A protein surface that mixes aromatic rings, charged groups and exposed backbone poses a chemical problem: a binder must cover the greasy parts without leaving polar atoms stranded. Here the target was a DUF695 domain-containing protein from Betaproteobacteria, the site lay largely on β-strands, and the binder was a nanobody. All structures and binding outcomes below were computed, and none was measured.

Target sequence: MQNSIRFFALLGWALLAGHAAADVQPKAPSPVVMVHFDYDEKDTARLRALERRLDRAVKRAGAGELGETELHRDGNDGYLYLYGASADRLYAVARPILKSSGWLTGMEVTLRRDAGAQTFPLRRDGAR

Starting nanobody: QVQLVESGGGLVQPGGSLRLSCAASGRSFLLYWINWVRQPPGKGLEWVSGIFPFFGFTTYADSVEGRFTIIRDNDKKMVYLQMTSLKTEDTAVYYCARTSSPGSDLDYEGQGTQVTVSS

Computed backbone of the complex, before any changes:
């Protein structure tokens, strides 16, 4: 299910320089690493184990945390969301765990940097 | 395996408006840039605009900025190009194409949609 929470940032530092201006604060951060993957209900236990491994690893590294996984039954797919300050650091921690998950197929990774994003495929270890 | 189908082209007069549609099917719609590109008569492909549907980031070529607006409807897996203040040099076949980032390798699959701007 797509989360429609939008981030609002005050643009223009003049609004913060002491003139009367309305503040718009972000309600929640958005993810900076997303992993889209093929998913089938038979893999639920494997997915939960992967989630625990990822969350533990990124927290231990001080890189961030794993958010709630989004699953789409009609497309047989899902999204993992990682939150933190640096997409590159989060991905460096997550990548070996993702690649070692032999059941995980169709992975596509999105890295958010500043106002841009880039998506690329990721093959698990042993895939042709 | 995203398939993209363009529609909405037509004949308009200079200064007119037109809205193109790009219908996506398949998975991964949200996580790739959806771009409009065009091919004017006798010329090569020209990138026009792009959007990243999950975050709503947009980019435009200088030649269309201020006149064209790229719009998403994620629930319907649609991307639109709202064109206003059309000029004869906007005449082209318009394609939508998916890319990993703006300016990466373009991979268009549809037949395109013809836009003709003439008096």
């Amino acid at each position: 299910m797509q989360n429609s929470i939008r981030f609002f940032a005050l643009l223009g530092w003049a609004l913060l320089a002491g003139h009367a201006a309305a503040d718009v604060q972000p309600k929640a951060p958005s993810p900076v690493v997303m992993v889209h993957f093929d998913y089938d209900e038979k893999d639920t236990a494997r997915l939960r184990a992967l989630e625990r491994r990822l969350d533990r690893a990124v927290k231990r590294a001080g890189a961030g945390e794993l958010g709630e996984t989004e699953l789409h039954r009609d497309g047989n797919d899902g999204y993992l969301y990682l939150y933190g300050a640096s997409a590159d650091r989060l991905y460096a921690v997550a990548r070996p765990i993702l690649k070692s998950s032999g059941w995980l197929t169709g992975m596509e990774v999105t890295l958010r940097r500043d106002a841009g994003a880039q998506t690329f495929p990721l093959r698990r270890d042993g895939a042709r | 395996q995203v398939q993209l189908v363009e529609s909405g082209g037509g004949l308009v007069q200079p200064g007119g408006s037109l809205r193109l549609s790009c219908a996506a099917s398949g998975r991964s719609f949200l996580l790739y840039w959806i771009n409009w590109v065009r091919q004017p008569p006798g010329k090569g492909l020209e990138w026009v605009s792009g959007i990243f549907p999950f975050f709503g980031f947009t980019t435009y070529a200088d030649s269309v900025e201020g006149r064209f607006t790229i719009i998403r409807d994620n629930d319907k897996k649609m991307v639109y190009l709202q064109m206003t203040s059309l000029k004869t040099e906007d005449t082209a076949v318009y394609y939508c194409a998916r890319t990993s980032s703006p300016g990466s390798d373009l991979d268009y699959e549809g037949q395109g949609t013809q836009v003709t701007v003439s008096s």

A script chose each substitution and applied it to the incumbent, the best design so far. Numbering is sequential along each chain, not an antibody scheme.

## Step 1: p.Ser101Asn

In the binder's third complementarity-determining loop (CDR3), p.Ser101Asn left the modelled interaction about the same. A hydroxyl gave way to a larger amide, but neither version could be placed reliably on the target. The starting design stayed.

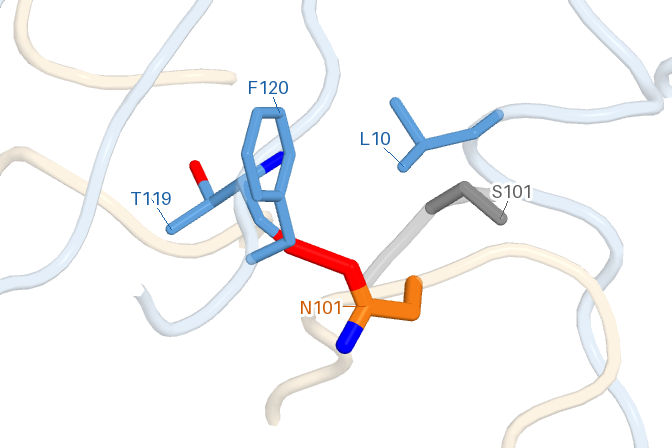
The p.Ser101Asn site, old binder overlaid on the new pose, with the old side chain gray, the new orange, and target Leu10, Thr119 and Phe120 blue. In every panel, a dashed line is a polar contact in that particular model; some don't hold up in repeat predictions, and the text doesn't count them.

## Step 2: p.Phe52Leu

The CDR2 substitution p.Phe52Leu underperformed in silico and was dropped. Leucine offers less surface than an aromatic ring, but with both poses uncertain, no particular contact could be blamed.

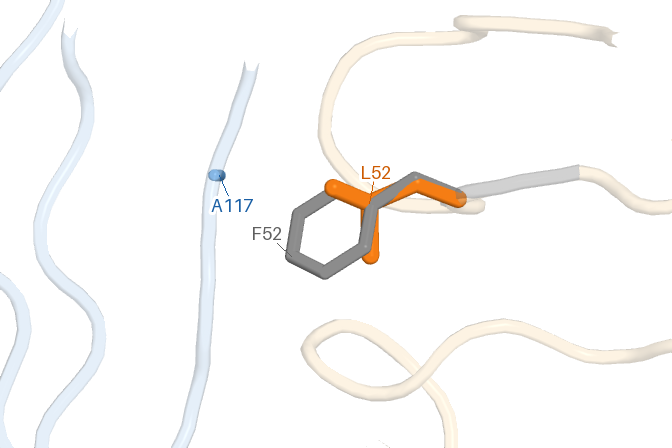
Overlay for p.Phe52Leu, with target Ala117.

## Step 3: p.Phe54Met

Also in CDR2, p.Phe54Met was disfavored by the calculation. A flexible thioether replaced a rigid ring, again without a dependable pose to explain the result. The binder kept Phe54.

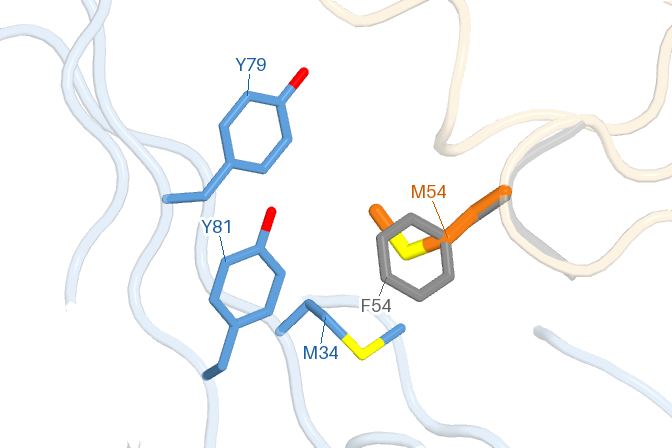
Overlay for p.Phe54Met, with target Met34, Tyr79 and Tyr81.

## Step 4: p.Leu31Thr

With p.Leu31Thr in CDR1, the modelled interaction got stronger. A credible pose emerged, in which binder Thr31 rested against target Tyr79 and hydrogen-bonded through its backbone to target Thr119. Threonine branches at the β-carbon, closer to the backbone than leucine does, which may have helped seat the loop. This became the incumbent.

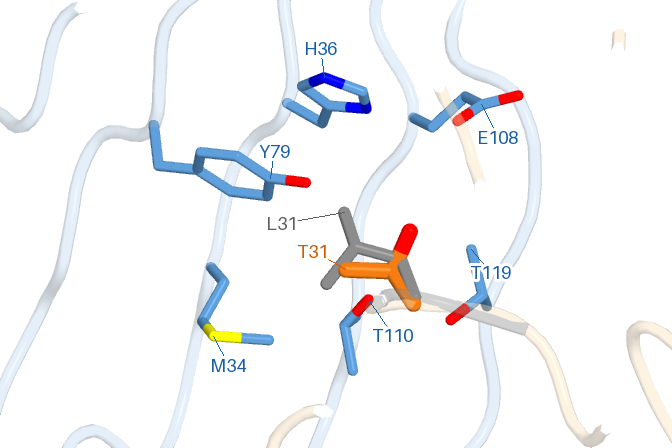
Overlay for p.Leu31Thr, with target His36, Tyr79, Glu108 and Thr119.

## Step 5: p.Thr31Ile

At the same position, p.Thr31Ile far outperformed the incumbent in silico and was adopted. Isoleucine kept both of threonine's interactions and added packing against target His36, Glu108 and Thr119. It preserves the β-branch with more hydrocarbon, so it plausibly filled this patch of strands better. Meanwhile, binder Arg27 left target His36 and hydrogen-bonded to the target backbone at Gly75 and Asn76.

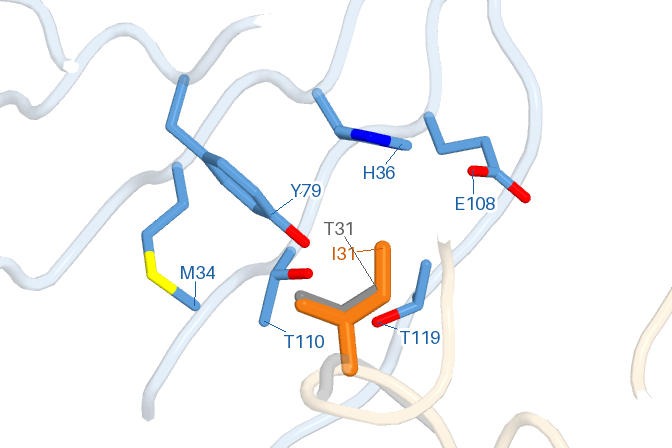
The p.Thr31Ile site among target His36, Tyr79, Glu108 and Thr119.

## Step 6: p.Leu106Ile

The calculation favored p.Leu106Ile in CDR3, and it was carried forward. Leucine had lain against target Ile5 and Phe7, sharing a backbone hydrogen bond with Ile5, whereas isoleucine only grazed target Gln2 and Phe7. The pose moved, and binder Arg27 lost its new contacts. These losses do not explain the gain.

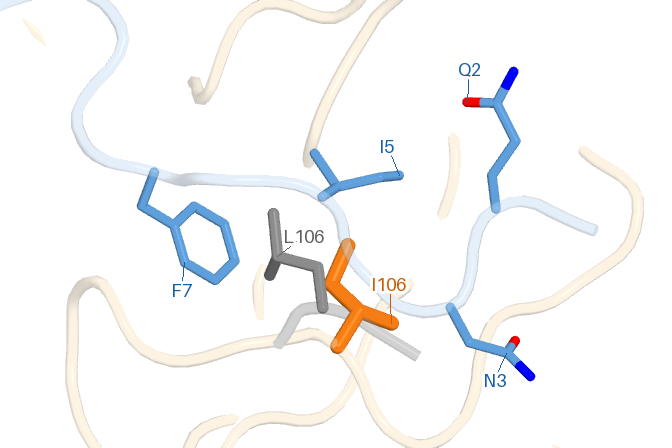
The p.Leu106Ile site with target Gln2, Asn3, Ile5 and Phe7.

## Step 7: p.Ile31Leu

Restoring the original CDR1 residue with p.Ile31Leu made the modelled interaction far weaker. Leucine retained target His36, Tyr79 and the hydrogen bond to Thr119, but no longer nestled against Glu108 or Thr119. Binder Ser100 also lost its backbone pairing with target Thr119. Since these side chains are isomers, and threonine had also beaten leucine, β-branching probably mattered. Ile31 stayed.

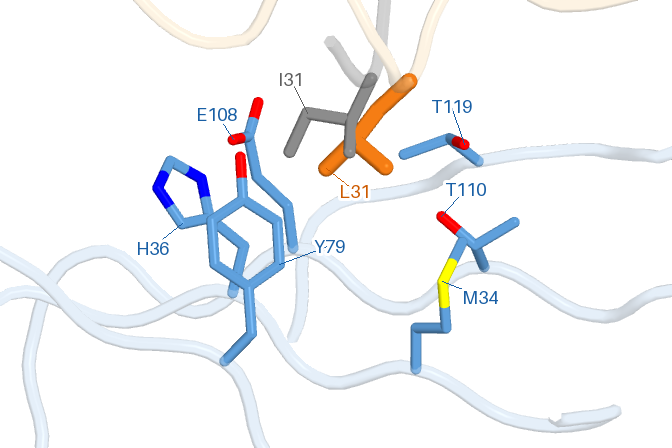
The p.Ile31Leu site among target His36, Tyr79, Glu108 and Thr119.

## Step 8: p.Phe57Asp

In CDR2, p.Phe57Asp was expected to help, and it joined the incumbent. Phenylalanine had leaned on target Arg112 and Gly116; aspartate instead formed a salt bridge with Arg112, suggesting that the arginine was better served by an opposite charge. The binder also shifted, bringing its Arg27 against target Asp77 and its Pro102 against target Gly116, which may have contributed.

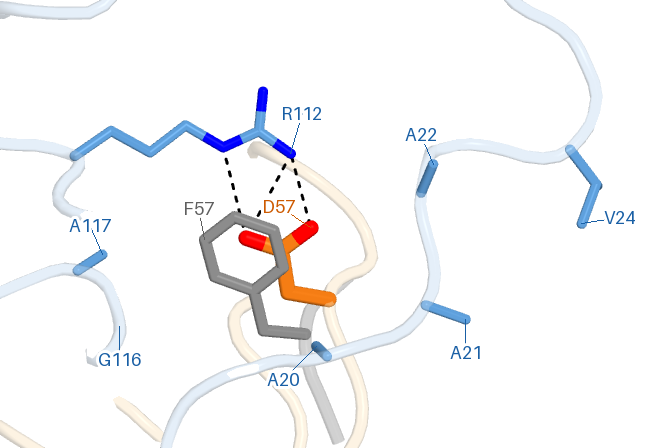
The p.Phe57Asp site with target Arg112, Gly116 and Ala117.

## Step 9: p.Phe52Val

The CDR2 substitution p.Phe52Val was strongly disfavored by the calculation and discarded. The ring had covered target Thr110 and Ala117, while valine, apparently too short, scarcely reached Ala117. In the altered pose, binder Arg27, Phe55 and Pro102 parted from target Asp77, Pro31 and Gly116, respectively. New hydrogen bonds to target His36 and Thr119 did not compensate.

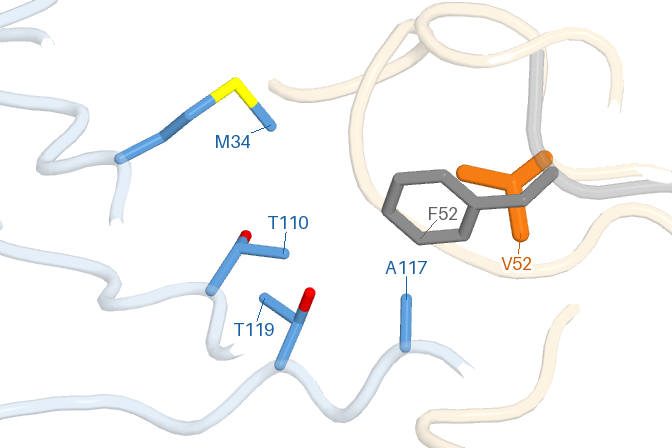
The p.Phe52Val site with target Met34, Thr110, Ala117 and Thr119.

## Step 10: p.Pro102Ala

In CDR3, p.Pro102Ala made little computed difference, so the incumbent stood. The pose moved, and proline's contact with target Gly116 gave way to a faint brush with target Ala117. Neither that contact nor proline's rigidity seemed essential.

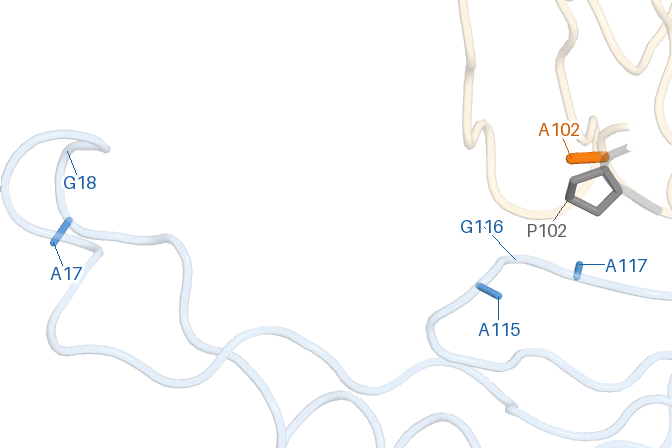
The p.Pro102Ala site with target Ala115, Gly116 and Ala117.

## Step 11: p.Trp33Thr

At the end of CDR1, p.Trp33Thr underperformed in silico and was not kept. Tryptophan had lain over target Gly116 and hydrogen-bonded to the backbone of target Ala117. Threonine made no lasting contact, although binder Phe52 reached target Met34 as the pose adjusted. Glycine leaves its backbone accessible, which probably suited a broad, flat indole.

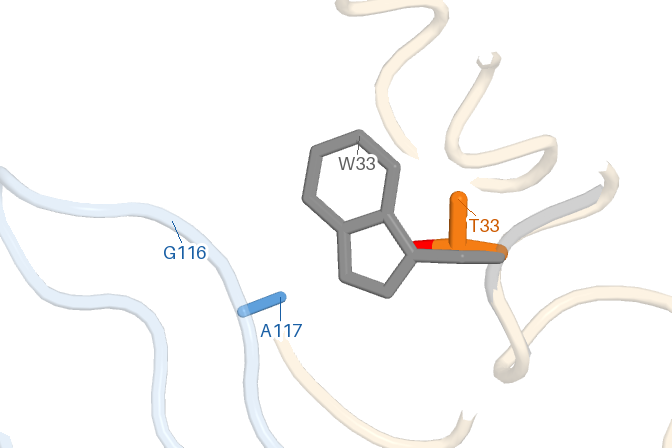
The p.Trp33Thr site with target Gly116 and Ala117.

## Step 12: p.Ser28Ile

The modelled interaction got weaker with p.Ser28Ile in CDR1. Serine's hydrogen bond to target Glu108 was traded for a nonpolar contact with target His36, and the shifted binder lost Ile31's packing against both. The added bulk may have displaced a useful neighbor while depriving the carboxylate of a partner. Ser28 remained.

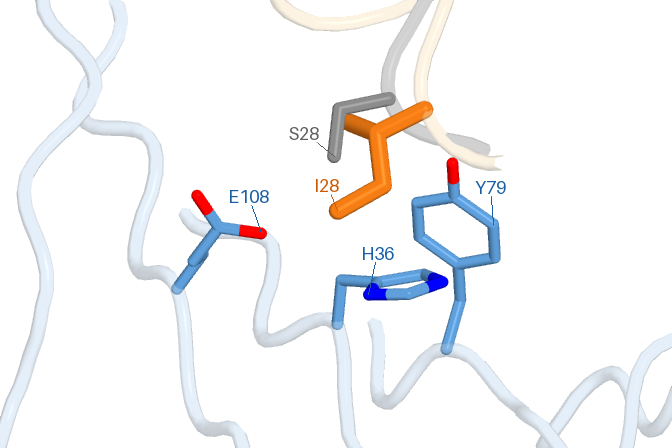
The p.Ser28Ile site with target His36, Tyr79 and Glu108.

## Step 13: p.Phe52Leu

Tried on the current incumbent, p.Phe52Leu was again expected to hurt and was set aside. Leucine lost target Thr110 and only skimmed Ala117, while binder Phe55 slipped off target Ser30 and Ala117. The penalty was milder than valine's, consistent with leucine replacing more of the ring's volume.

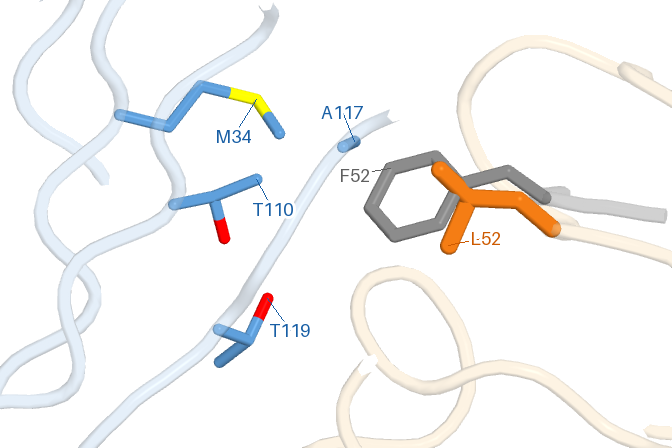
The p.Phe52Leu site with target Met34, Thr110, Ala117 and Thr119.

## Step 14: p.Asp105Phe

The calculation was indifferent to p.Asp105Phe in CDR3, leaving the incumbent unchanged. Although the pose moved, neither residue engaged the target consistently, which probably explains why so drastic a chemical change counted for so little.

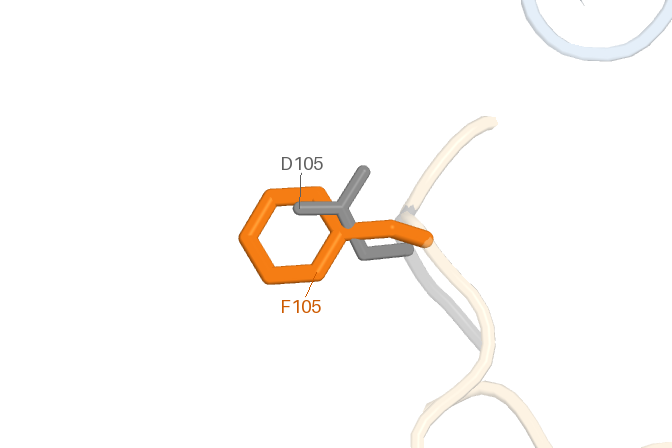
Overlay for p.Asp105Phe, with no target residue near enough to draw.

## Step 15: p.Trp33Gln

Back in CDR1, p.Trp33Gln made the modelled interaction far weaker and was rejected. Tryptophan's hold on target Gly116 and Ala117 gave way to a glancing contact with target Leu16. Binder Phe55 and Pro102 came away from target Pro31 and Gly116, though binder Ser28 gained a hydrogen bond to target His36. Glutamine can also donate hydrogen bonds, so tryptophan's shape seems to have mattered too.

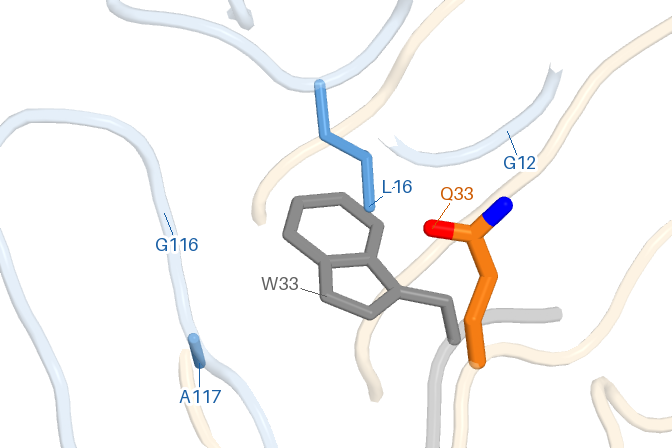
The p.Trp33Gln site with target Gly12, Leu16, Gly116 and Ala117.

## What this target wants

The best design was the incumbent from step 8, carrying p.Leu31Ile, p.Phe57Asp and p.Leu106Ile. It far outperformed the start in silico, with a confidently predicted interface.

Final nanobody: QVQLVESGGGLVQPGGSLRLSCAASGRSFLIYWINWVRQPPGKGLEWVSGIFPFFGDTTYADSVEGRFTIIRDNDKKMVYLQMTSLKTEDTAVYYCARTSSPGSDIDYEGQGTQVTVSS

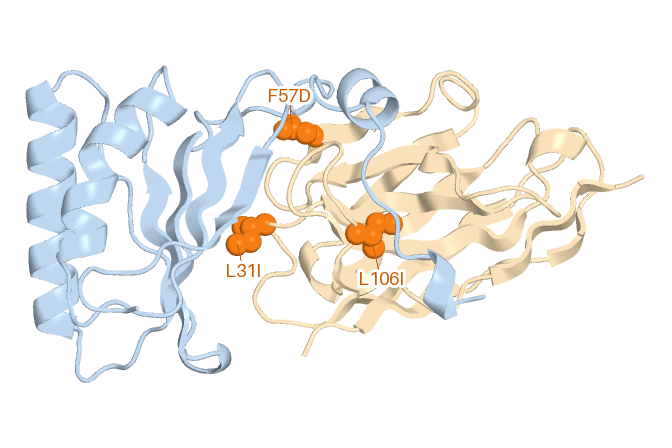
The final complex, with the target pale blue, the binder pale orange and side chains that differ from the start as orange spheres.

The predictions favor a β-branched hydrophobe at binder position 31, against target His36, Tyr79, Glu108 and Thr119. They favor large aromatics at 33 and 52: tryptophan over the target's Gly116–Ala117 backbone, and phenylalanine across its Thr110 and Ala117. Charged target residues appear to want polar partners, with a small hydrogen-bond donor at binder position 28 for Glu108 and an acid at 57 for Arg112. Isoleucine is preferred to leucine at 106, for unclear reasons.

In the final model, binder Phe54 and Phe55 also covered target Pro31 and Met34. Binder Arg27 formed a salt bridge with target Asp38, while binder Tyr32 and Ser100 hydrogen-bonded to target Glu108 and Thr119, respectively. Of these binder positions, only 54 was varied, and its ring was preferred to methionine.

The substitutions tried at binder positions 101, 102 and 105 changed little. The predictions argue against leucine at 31, a bulky hydrophobe at 28, and smaller, nonaromatic side chains at 33 or 52.